Scientist: The target is a transcriptional regulatory protein from Dictyoglomus, possibly just one domain of it: MKKILIVEDEQNVRGLIKETLEFLNKYEIHEAGTGKEALEKIKELNPDLVILDIMLPDIDGYTICEQIKEDPSLNSLVLILTARSSDLDKRVGYSMGADDYMTKPFGLADLITRVENLLGE

The starting design is an 89-residue minibinder: MNNKKMTREEARKFVKKVYEELSKKVPPKAGTEDGLTEYYFLFSKELFKEAKKYAKKKGLTLNAAIETLAVIEEANAEMIEEIRKKAEQ

Computed backbone of the complex, before any changes:
């Protein structure tokens, strides 16, 4: 069963993503509310997909994405959540390691499609 | 099992009904992009809850339920844009 780690500090957004992906009944869902917790769980779980909010309270989400892609022991795909494309322009070069992007607010069906495309389902 | 997703017209009525019921409890926070984004997530949560009830009531296959959610979300996007336009009179 593919493992997905949701990294999002806002509980309502994090919970909605979890409920949506659990509805599919084919993934093992894990959560982190901070960058520090995310890094610990990434190392522990080596998840197949990390859904990663850029705006975390402690660590820049792009830094987490870079650490994932630079670590040869990790095999995680990264789906980045971002507030707007214009705010991302300055960081696009740094985030070149990410596998897909989704802007907030996002549709739940779009979320499902992107996750399924990334995980080959 | 029922593999027929909700139609676009059914989705518009569905979304309108959910919006009207939710608005009685939690008035929309219009006037800023942040307020609309926050309301969008609250509304999406309620729509998802109601979409799951619909899928169960109709006995939808998982695929039909996902396609129904997609049609509902298209209708929701239309309604949110209409709200945004009214706020910008």
């Amino acid at each position: 069963m593919k493992k997905i780690l949701i990294v999002e500090d806002e509980q309502n957004v994090r919970g909605l993503i979890k409920e949506t992906l659990e509805f599919l009944n084919k993934y093992e869902i894990h959560e982190a509310g901070t960058g520090k917790e995310a890094l610990e769980k990434i190392k522990e779980l080596n998840p197949d997909l990390v859904i990663l909010d850029i705006m975390l309270p402690d660590i820049d989400g792009y830094t987490i994405c870079e650490q994932i892609k630079e670590d040869p022991s990790l095999n995680s795909l990264v789906l980045i959540l971002t507030a707007r494309s214009s705010d991302l322009d300055k960081r696009v070069g740094y985030s070149m390691g990410a596998d897909d992007y989704m802007t907030k607010p996002f549709g739940l069906a779009d979320l499902i499609t992107r996750v399924e495309n990334l995980l080959g389902e | 099992m029922n593999n027929k997703k909700m139609t676009r017209e059914e989705a518009r009525k569905f979304v309108k009904k959910v919006y009207e019921e939710l608005s009685k409890k939690v008035p929309p926070k219009a006037g800023t992009e942040d307020g609309l984004t926050e309301y969008y997530f609250l509304f999406s949560k309620e729509l998802f809850k109601e979409a799951k009830k619909y899928a169960k009531k109709k006995g939808l296959t998982l695929n039909a339920a996902i396609e129904t959610l997609a049609v509902i979300e298209e209708a929701n996007a239309e309604m949110i844009e209409e709200i945004r336009k009214k706020a910008e009179q």

Where do they meet?

Colleague: All the structures and binding effects here come from prediction, not experiment. The target offers a largely hydrophobic patch, with V13, L16, E19, T20, F23, L24, L108 and I112 in helices and P105, F106 and G107 in a loop. The binder covers it with Y40, F41, K45, F48 and K52 from helix 2, and L62, A65, I66, L69 and E73 from helix 3. Each variant is compared with the parent, the best design up to that point.

Scientist: What does E73→A do in the binder's helix 3?

Colleague: The modelled interface deteriorates sharply. E73 lies against the target's G107 and L108 and hydrogen-bonds to the L108 backbone. Alanine's methyl group cannot make that bond, and the variant has no reliable predicted placement, which suggests the bond helps position the binder.

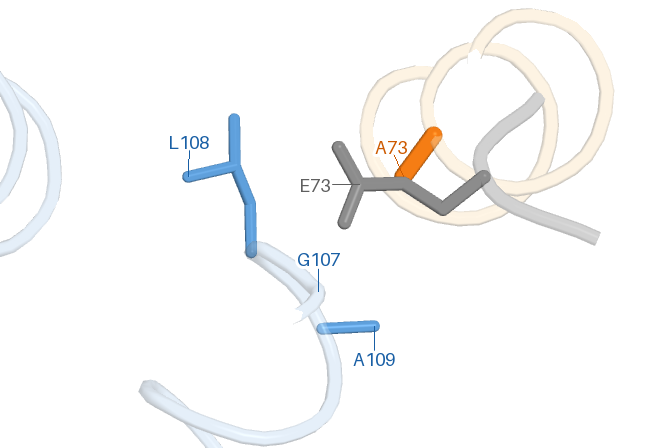
E73→A beside G107, L108 and A109, with the old side chain gray, the new one orange and target residues blue. Throughout, dashed lines are the polar contacts of just the one model drawn; the text counts only contacts that most of the models share.

Scientist: And F41→W, in helix 2?

Colleague: The modelled interface improves, and this becomes the parent. Tryptophan keeps phenylalanine's contacts with the target's V13, L16, P105 and F106 and also reaches K104, so the larger ring may cover the patch more fully. The binder's Y40 also gains a hydrogen bond to the target's G107 backbone.

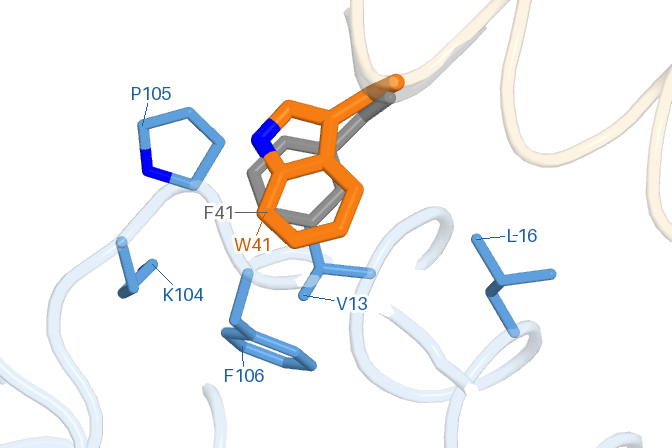
F41→W with the target's V13, L16, K104, P105 and F106.

Scientist: How does E73→S fare?

Colleague: It brings a large deterioration in the modelled interface. In this parent, E73 bonds to the backbone of both L108 and A109, where a target helix begins and exposed NH groups typically welcome a carboxylate. Serine is polar but short and uncharged, probably a poor substitute, and the binder's position becomes uncertain.

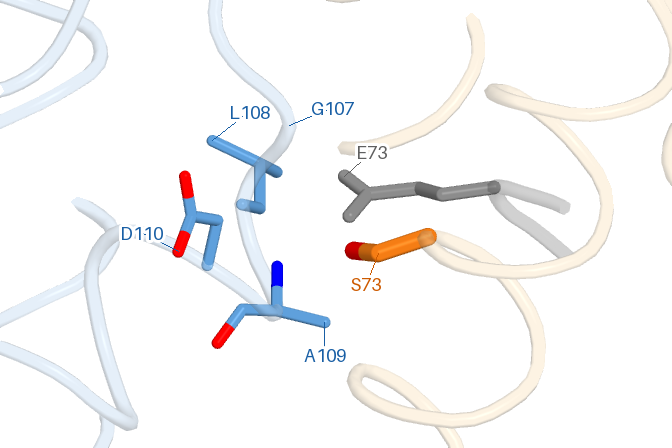
E73→S near target residues G107 to D110.

Scientist: What about K45→Y, in helix 2?

Colleague: The modelled interface deteriorates badly. Like lysine, tyrosine touches the target's L16, and it adds contact and a hydrogen bond with E19. But the binder's Y40 loses its packing against F106 and its bonds to the F106 and G107 backbone. The bulky ring may shift the binder, gaining locally at the expense of its hold on the loop.

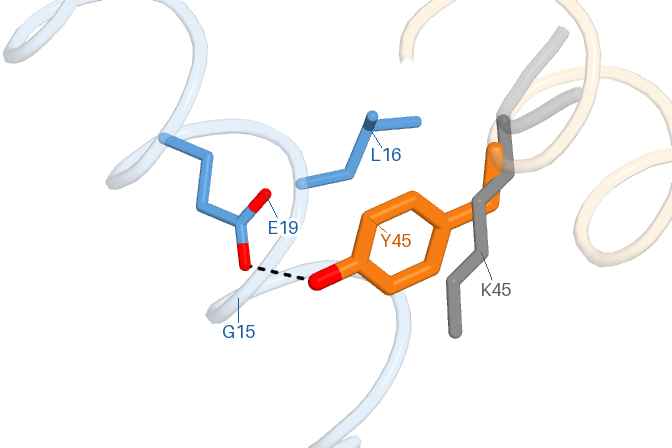
K45→Y alongside the target's G15, L16 and E19.

Scientist: Suppose T37→V in helix 2 comes together with E73→D.

Colleague: The modelled interface improves, and both mutations are carried forward. T37 only grazes the target's P105, and valine has no consistent contact. The shorter D73 gives up packing against L108 but stays beside G107 and keeps the backbone bonds to L108 and A109. Elsewhere, the binder's Y40 loses its bond to G107, and K45 eases away from L16. The contacts don't explain the gain, and neither mutation can be credited alone.

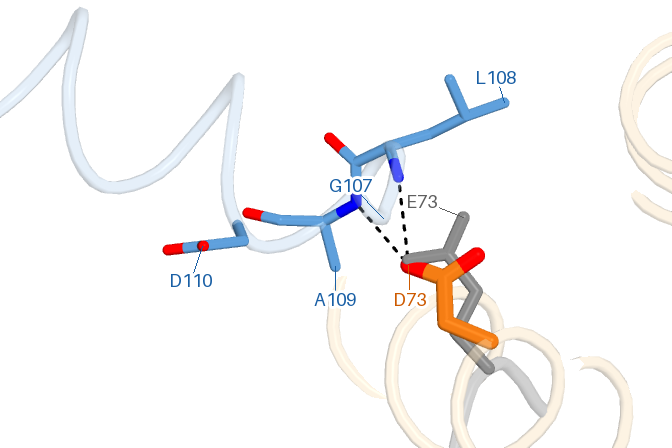
E73→D next to the target's G107, L108, A109 and D110.

Scientist: What follows from S44→N in helix 2, paired with D73→G?

Colleague: The modelled interface deteriorates severely, with no dependable binding arrangement. S44 sits at the fringe of the target's L16 and L108, where asparagine adds polar bulk. Glycine removes the carboxylate that bonds to L108 and A109. That loss is a plausible cause given the alanine and serine variants, though the pair doesn't isolate it.

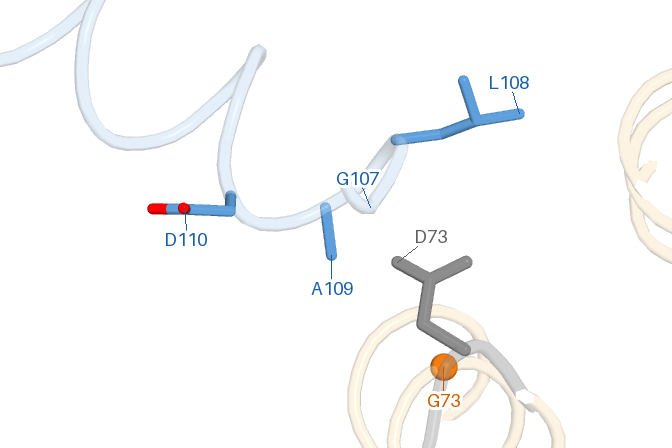
D73→G overlaid on the parent's pose, with target residues G107 to D110.

Scientist: And Y40→V, in helix 2?

Colleague: Here the modelled interface deteriorates greatly. Tyrosine rests against the target's P105 and F106 and hydrogen-bonds to the F106 backbone. Valine, with neither ring nor hydroxyl, makes no lasting contact. The binder's K45 picks up N12 and L16, while L69 loses A109. The loop seems to need tyrosine's reach, though its packing and its bond can't be weighed separately.

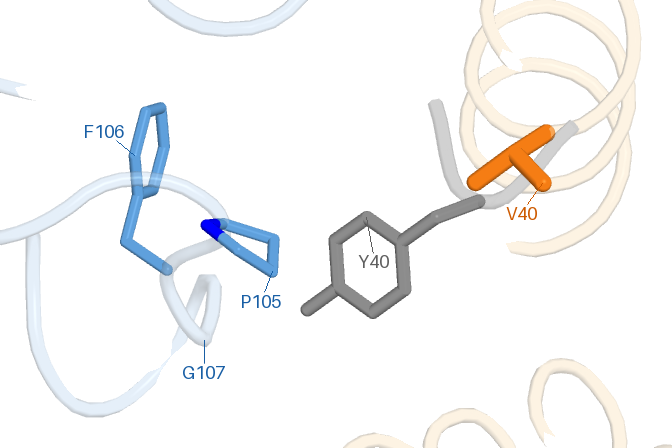
Y40→V beside the target's P105, F106 and G107.

Scientist: What does reversing a charge with K45→D do?

Colleague: The modelled interface is essentially unchanged, so the parent keeps lysine. K45 only brushes the target's L16 here, and aspartate puts a negative charge near E19. Solvent may screen that repulsion, and lysine's charge appears to contribute little.

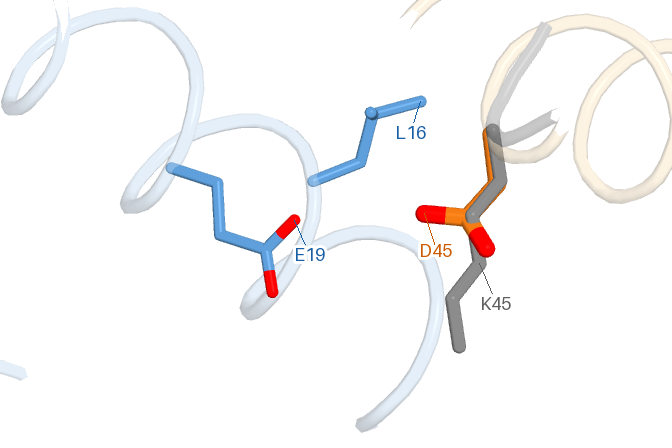
K45→D with the target's L16 and E19.

Scientist: How about L69→N, in helix 3?

Colleague: A steep deterioration of the modelled interface follows. Leucine nestles against the target's L108 and A109, whereas asparagine only skims L108. An amide is probably costly to shield from water among these nonpolar side chains. A new salt bridge between the binder's K52 and the target's E19 doesn't compensate.

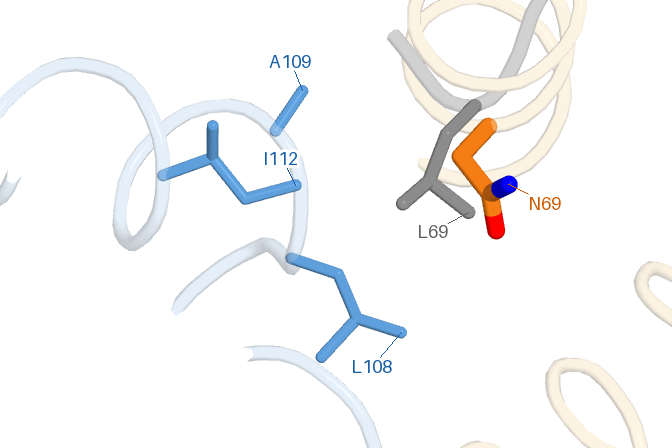
L69→N near the target's L108, A109 and I112.

Scientist: And L62→K, in the same helix?

Colleague: The modelled interface deteriorates. Lysine keeps leucine's contact with the target's F23 and adds a hydrogen bond to its backbone, but the binder's I66 loses touch with L24. Continuous hydrophobic packing may be worth more at this end than an extra polar bond.

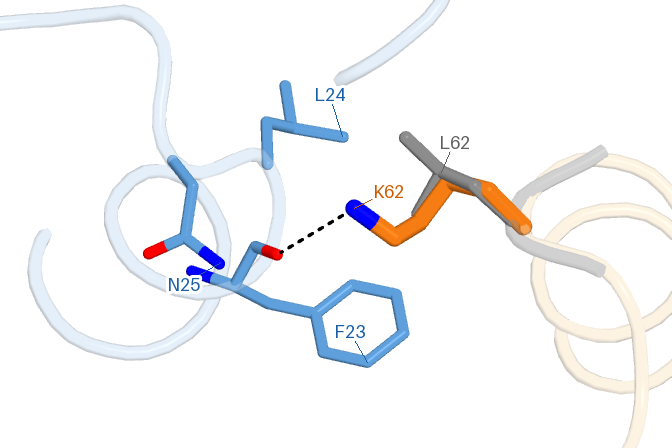
L62→K beside the target's F23, L24 and N25.

Scientist: What happens with W41→Y?

Colleague: That makes the modelled interface deteriorate. Tyrosine retains the target's V13, P105 and F106 but lacks tryptophan's contacts with L16 and K104. The binder's F48 also loses L16, and L69 loses L108 and A109. Since phenylalanine serves in the starting design, the hydroxyl may be a poor fit here, beyond any effect of ring size.

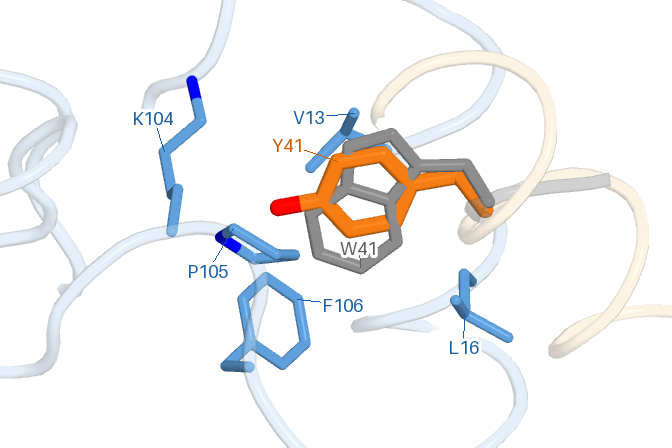
W41→Y among the target's V13, L16, K104, P105 and F106.

Scientist: Take F48→K in helix 2, together with D73→N.

Colleague: The modelled interface deteriorates drastically, and the binder finds no convincing placement. F48 spans the target's L16, E19, T20, F23 and L108, so lysine brings charge into the middle of the patch. Asparagine keeps aspartate's shape but removes the charge facing the L108 and A109 backbone. Either mutation could be responsible, or both.

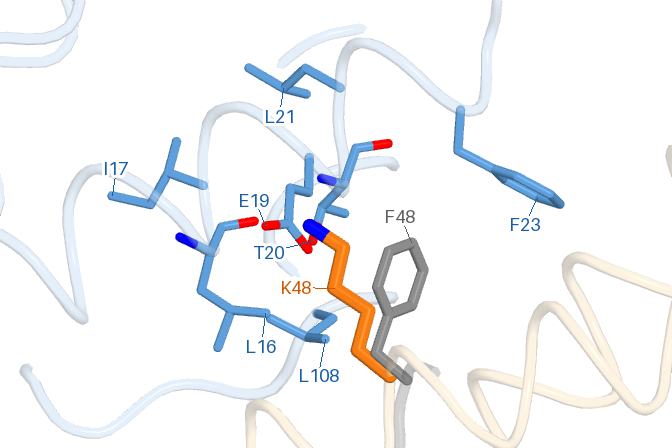
F48→K overlaid on the parent's pose, with target residues including L16, E19, T20, F23 and L108.

Scientist: And L62→M combined with D73→W?

Colleague: The deterioration in the modelled interface is large, leaving the docking unresolved. Methionine is a fairly mild replacement for the leucine against the target's F23. Tryptophan puts a bulky ring where a small carboxylate accepts bonds from L108 and A109. That makes it the likelier culprit, though the effects aren't separated.

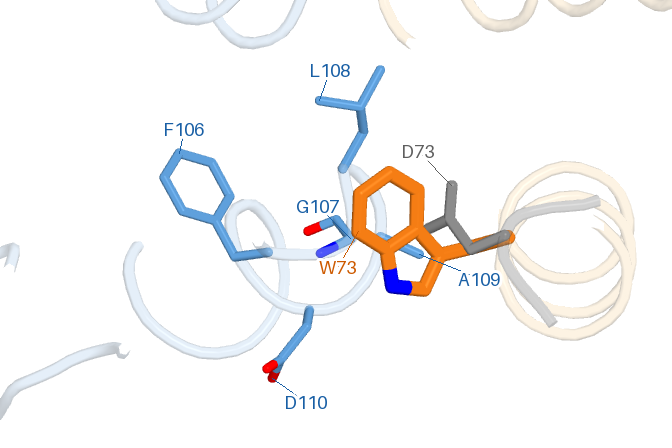
D73→W overlaid on the parent's pose, with target residues F106 to D110.

Scientist: What about S44→N with F48→V?

Colleague: The modelled interface deteriorates heavily. Asparagine makes fuller contact with the target's L16 than serine does, but valine keeps only E19 and L108, giving up phenylalanine's L16, T20 and F23. The binder seems to resettle: A55 and L69 meet F23 as L62 leaves it, D73 touches L108, L69 loses A109, and Y40 loses its bond to F106. Removing the central ring could explain this, but asparagine may share the blame.

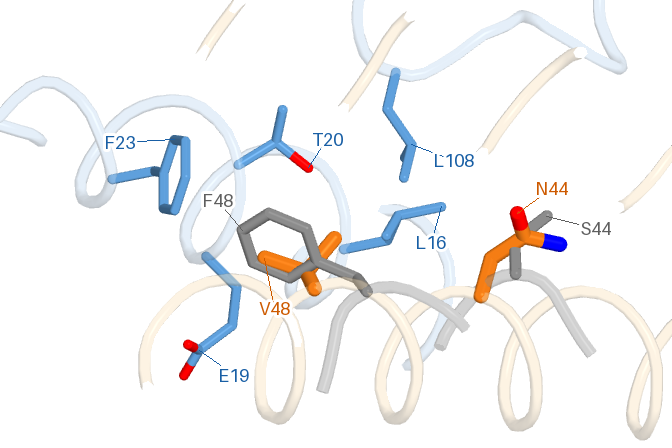
F48→V and S44→N with the target's L16, E19, T20, F23 and L108.

Scientist: How does F43→L, in helix 2, turn out?

Colleague: The modelled interface improves, and this variant takes over as parent. Neither side chain makes sustained contact with the target, although the binder's V37 now settles against the target's P105. Leucine may adjust the binder's own packing and so the lie of helix 2, but the contacts offer no direct explanation.

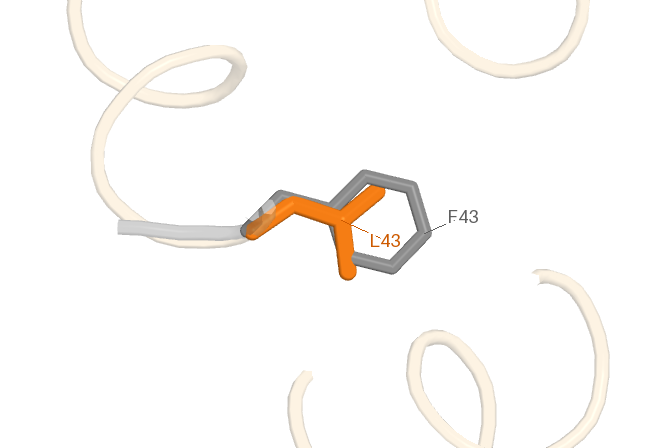
F43→L, with no target residue near enough to be drawn.

Scientist: And K45→P?

Colleague: With proline the modelled interface deteriorates sharply. K45 leans on the target's L16 in this parent, and the variant cannot be placed with confidence. Because aspartate is tolerated here, losing lysine is an unlikely cause. Proline lacks a backbone NH and probably distorts the helix that carries Y40, W41 and F48.

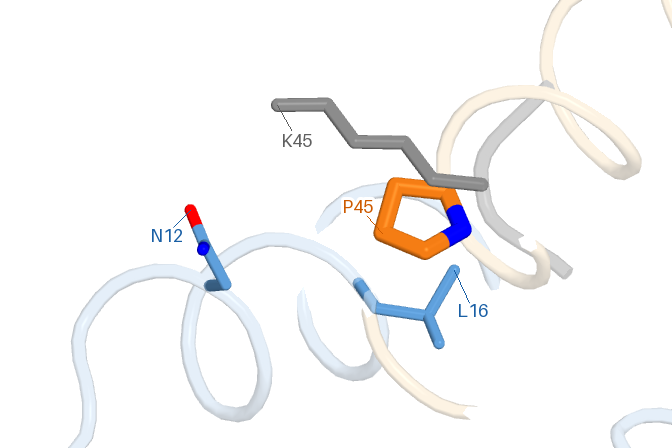
K45→P near the target's N12 and L16.

Scientist: What does L69→G do?

Colleague: The modelled interface deteriorates. Leucine's packing against the target's L108 and A109 dwindles to a faint touch on A109, and glycine may also loosen the helix. The setback is smaller than with asparagine in the previous parent, hinting that a gap costs less here than a polar group.

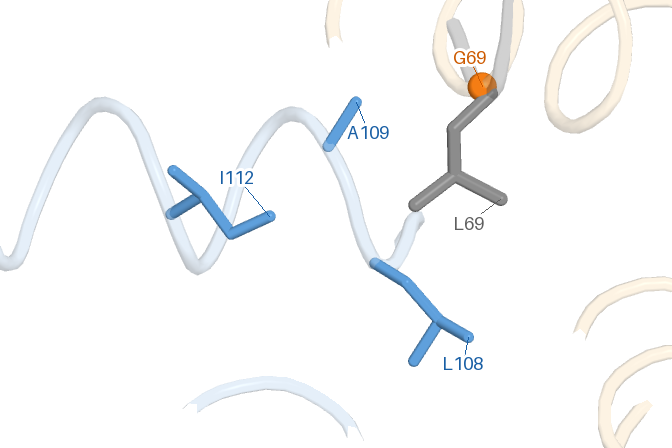
L69→G beside the target's L108, A109 and I112.

Scientist: What about E38→R, in helix 2?

Colleague: The modelled interface stays much the same, and the parent keeps glutamate. Neither residue engages the target consistently, which probably explains why reversing the charge matters so little.

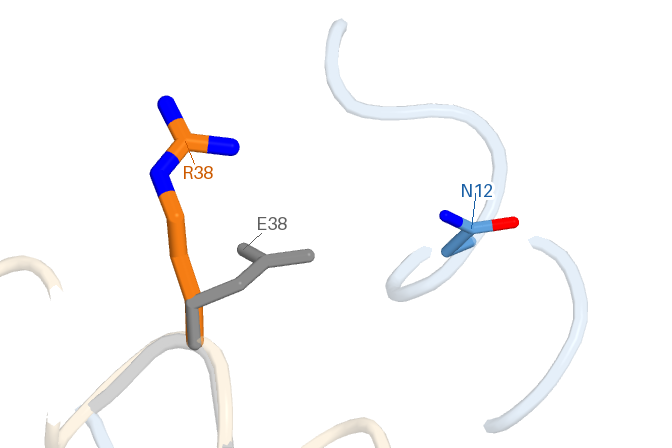
E38→R with the target's N12.

Scientist: And W41→F?

Colleague: There is no appreciable change in the modelled interface, so tryptophan stays. Phenylalanine keeps the target's V13, K104, P105 and F106 but loses L16. The binder's Y40 loses its bond to F106, and L69 loses L108 and A109, so the contacts don't explain the even result. Tryptophan's earlier advantage may depend on the surrounding sequence.

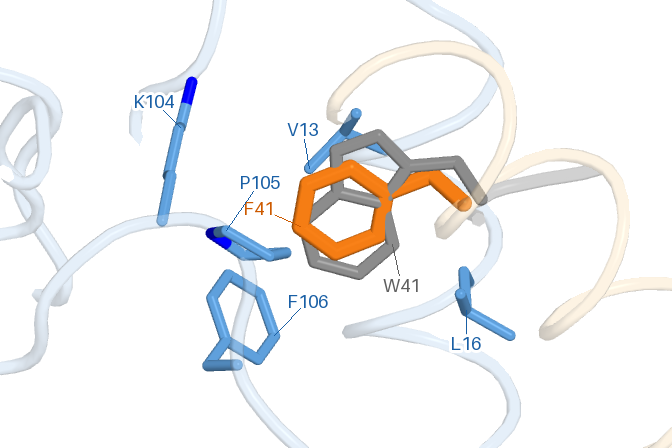
W41→F with the target's V13, L16, K104, P105 and F106.

Scientist: Which design comes out best overall?

Colleague: The one carrying T37→V, F41→W, F43→L and E73→D. Its modelled interface is confidently predicted and greatly improved over the start: MNNKKMTREEARKFVKKVYEELSKKVPPKAGTEDGLVEYYWLLSKELFKEAKKYAKKKGLTLNAAIETLAVIDEANAEMIEEIRKKAEQ

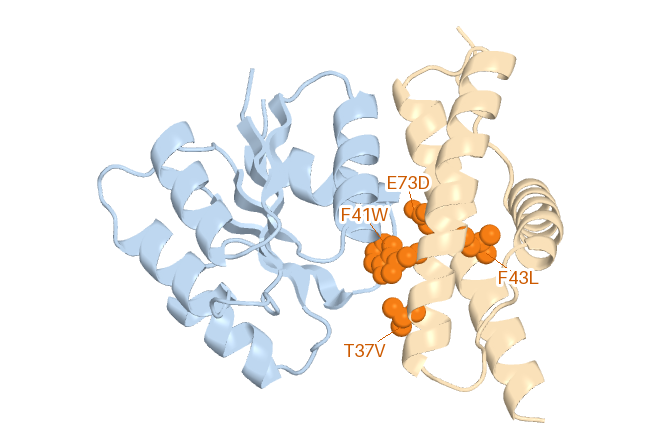
The final complex, with the target pale blue, the binder pale orange and side chains that differ from the start as orange spheres.

Scientist: So what does this target want from a binder?

Colleague: The predictions favor a hydrophobic face with backbone hydrogen bonds at the target's loop and the helix that follows it. Binder position 73 needs a carboxylate, aspartate or glutamate, facing L108 and A109; every variant without one loses its reliable placement. Position 40 favors tyrosine against P105 and F106. Position 41 suits tryptophan, or phenylalanine in the final setting, between V13 and the loop.

F48 spans the middle of the patch and looks worth keeping, though it is only changed in paired mutations. Leucine is favored at 69 against L108 and A109, and at 62 against F23, with I66 covering L24 and I112. Away from direct contact, leucine is preferred to phenylalanine at 43.

Charge reversal is tolerated at 38 and 45. The predictions argue against proline or tyrosine at 45, valine at 40, tyrosine at 41, lysine at 62, and asparagine or glycine at 69. They also warn against gaining a hydrogen bond or salt bridge at the expense of the packing that holds the binder in place.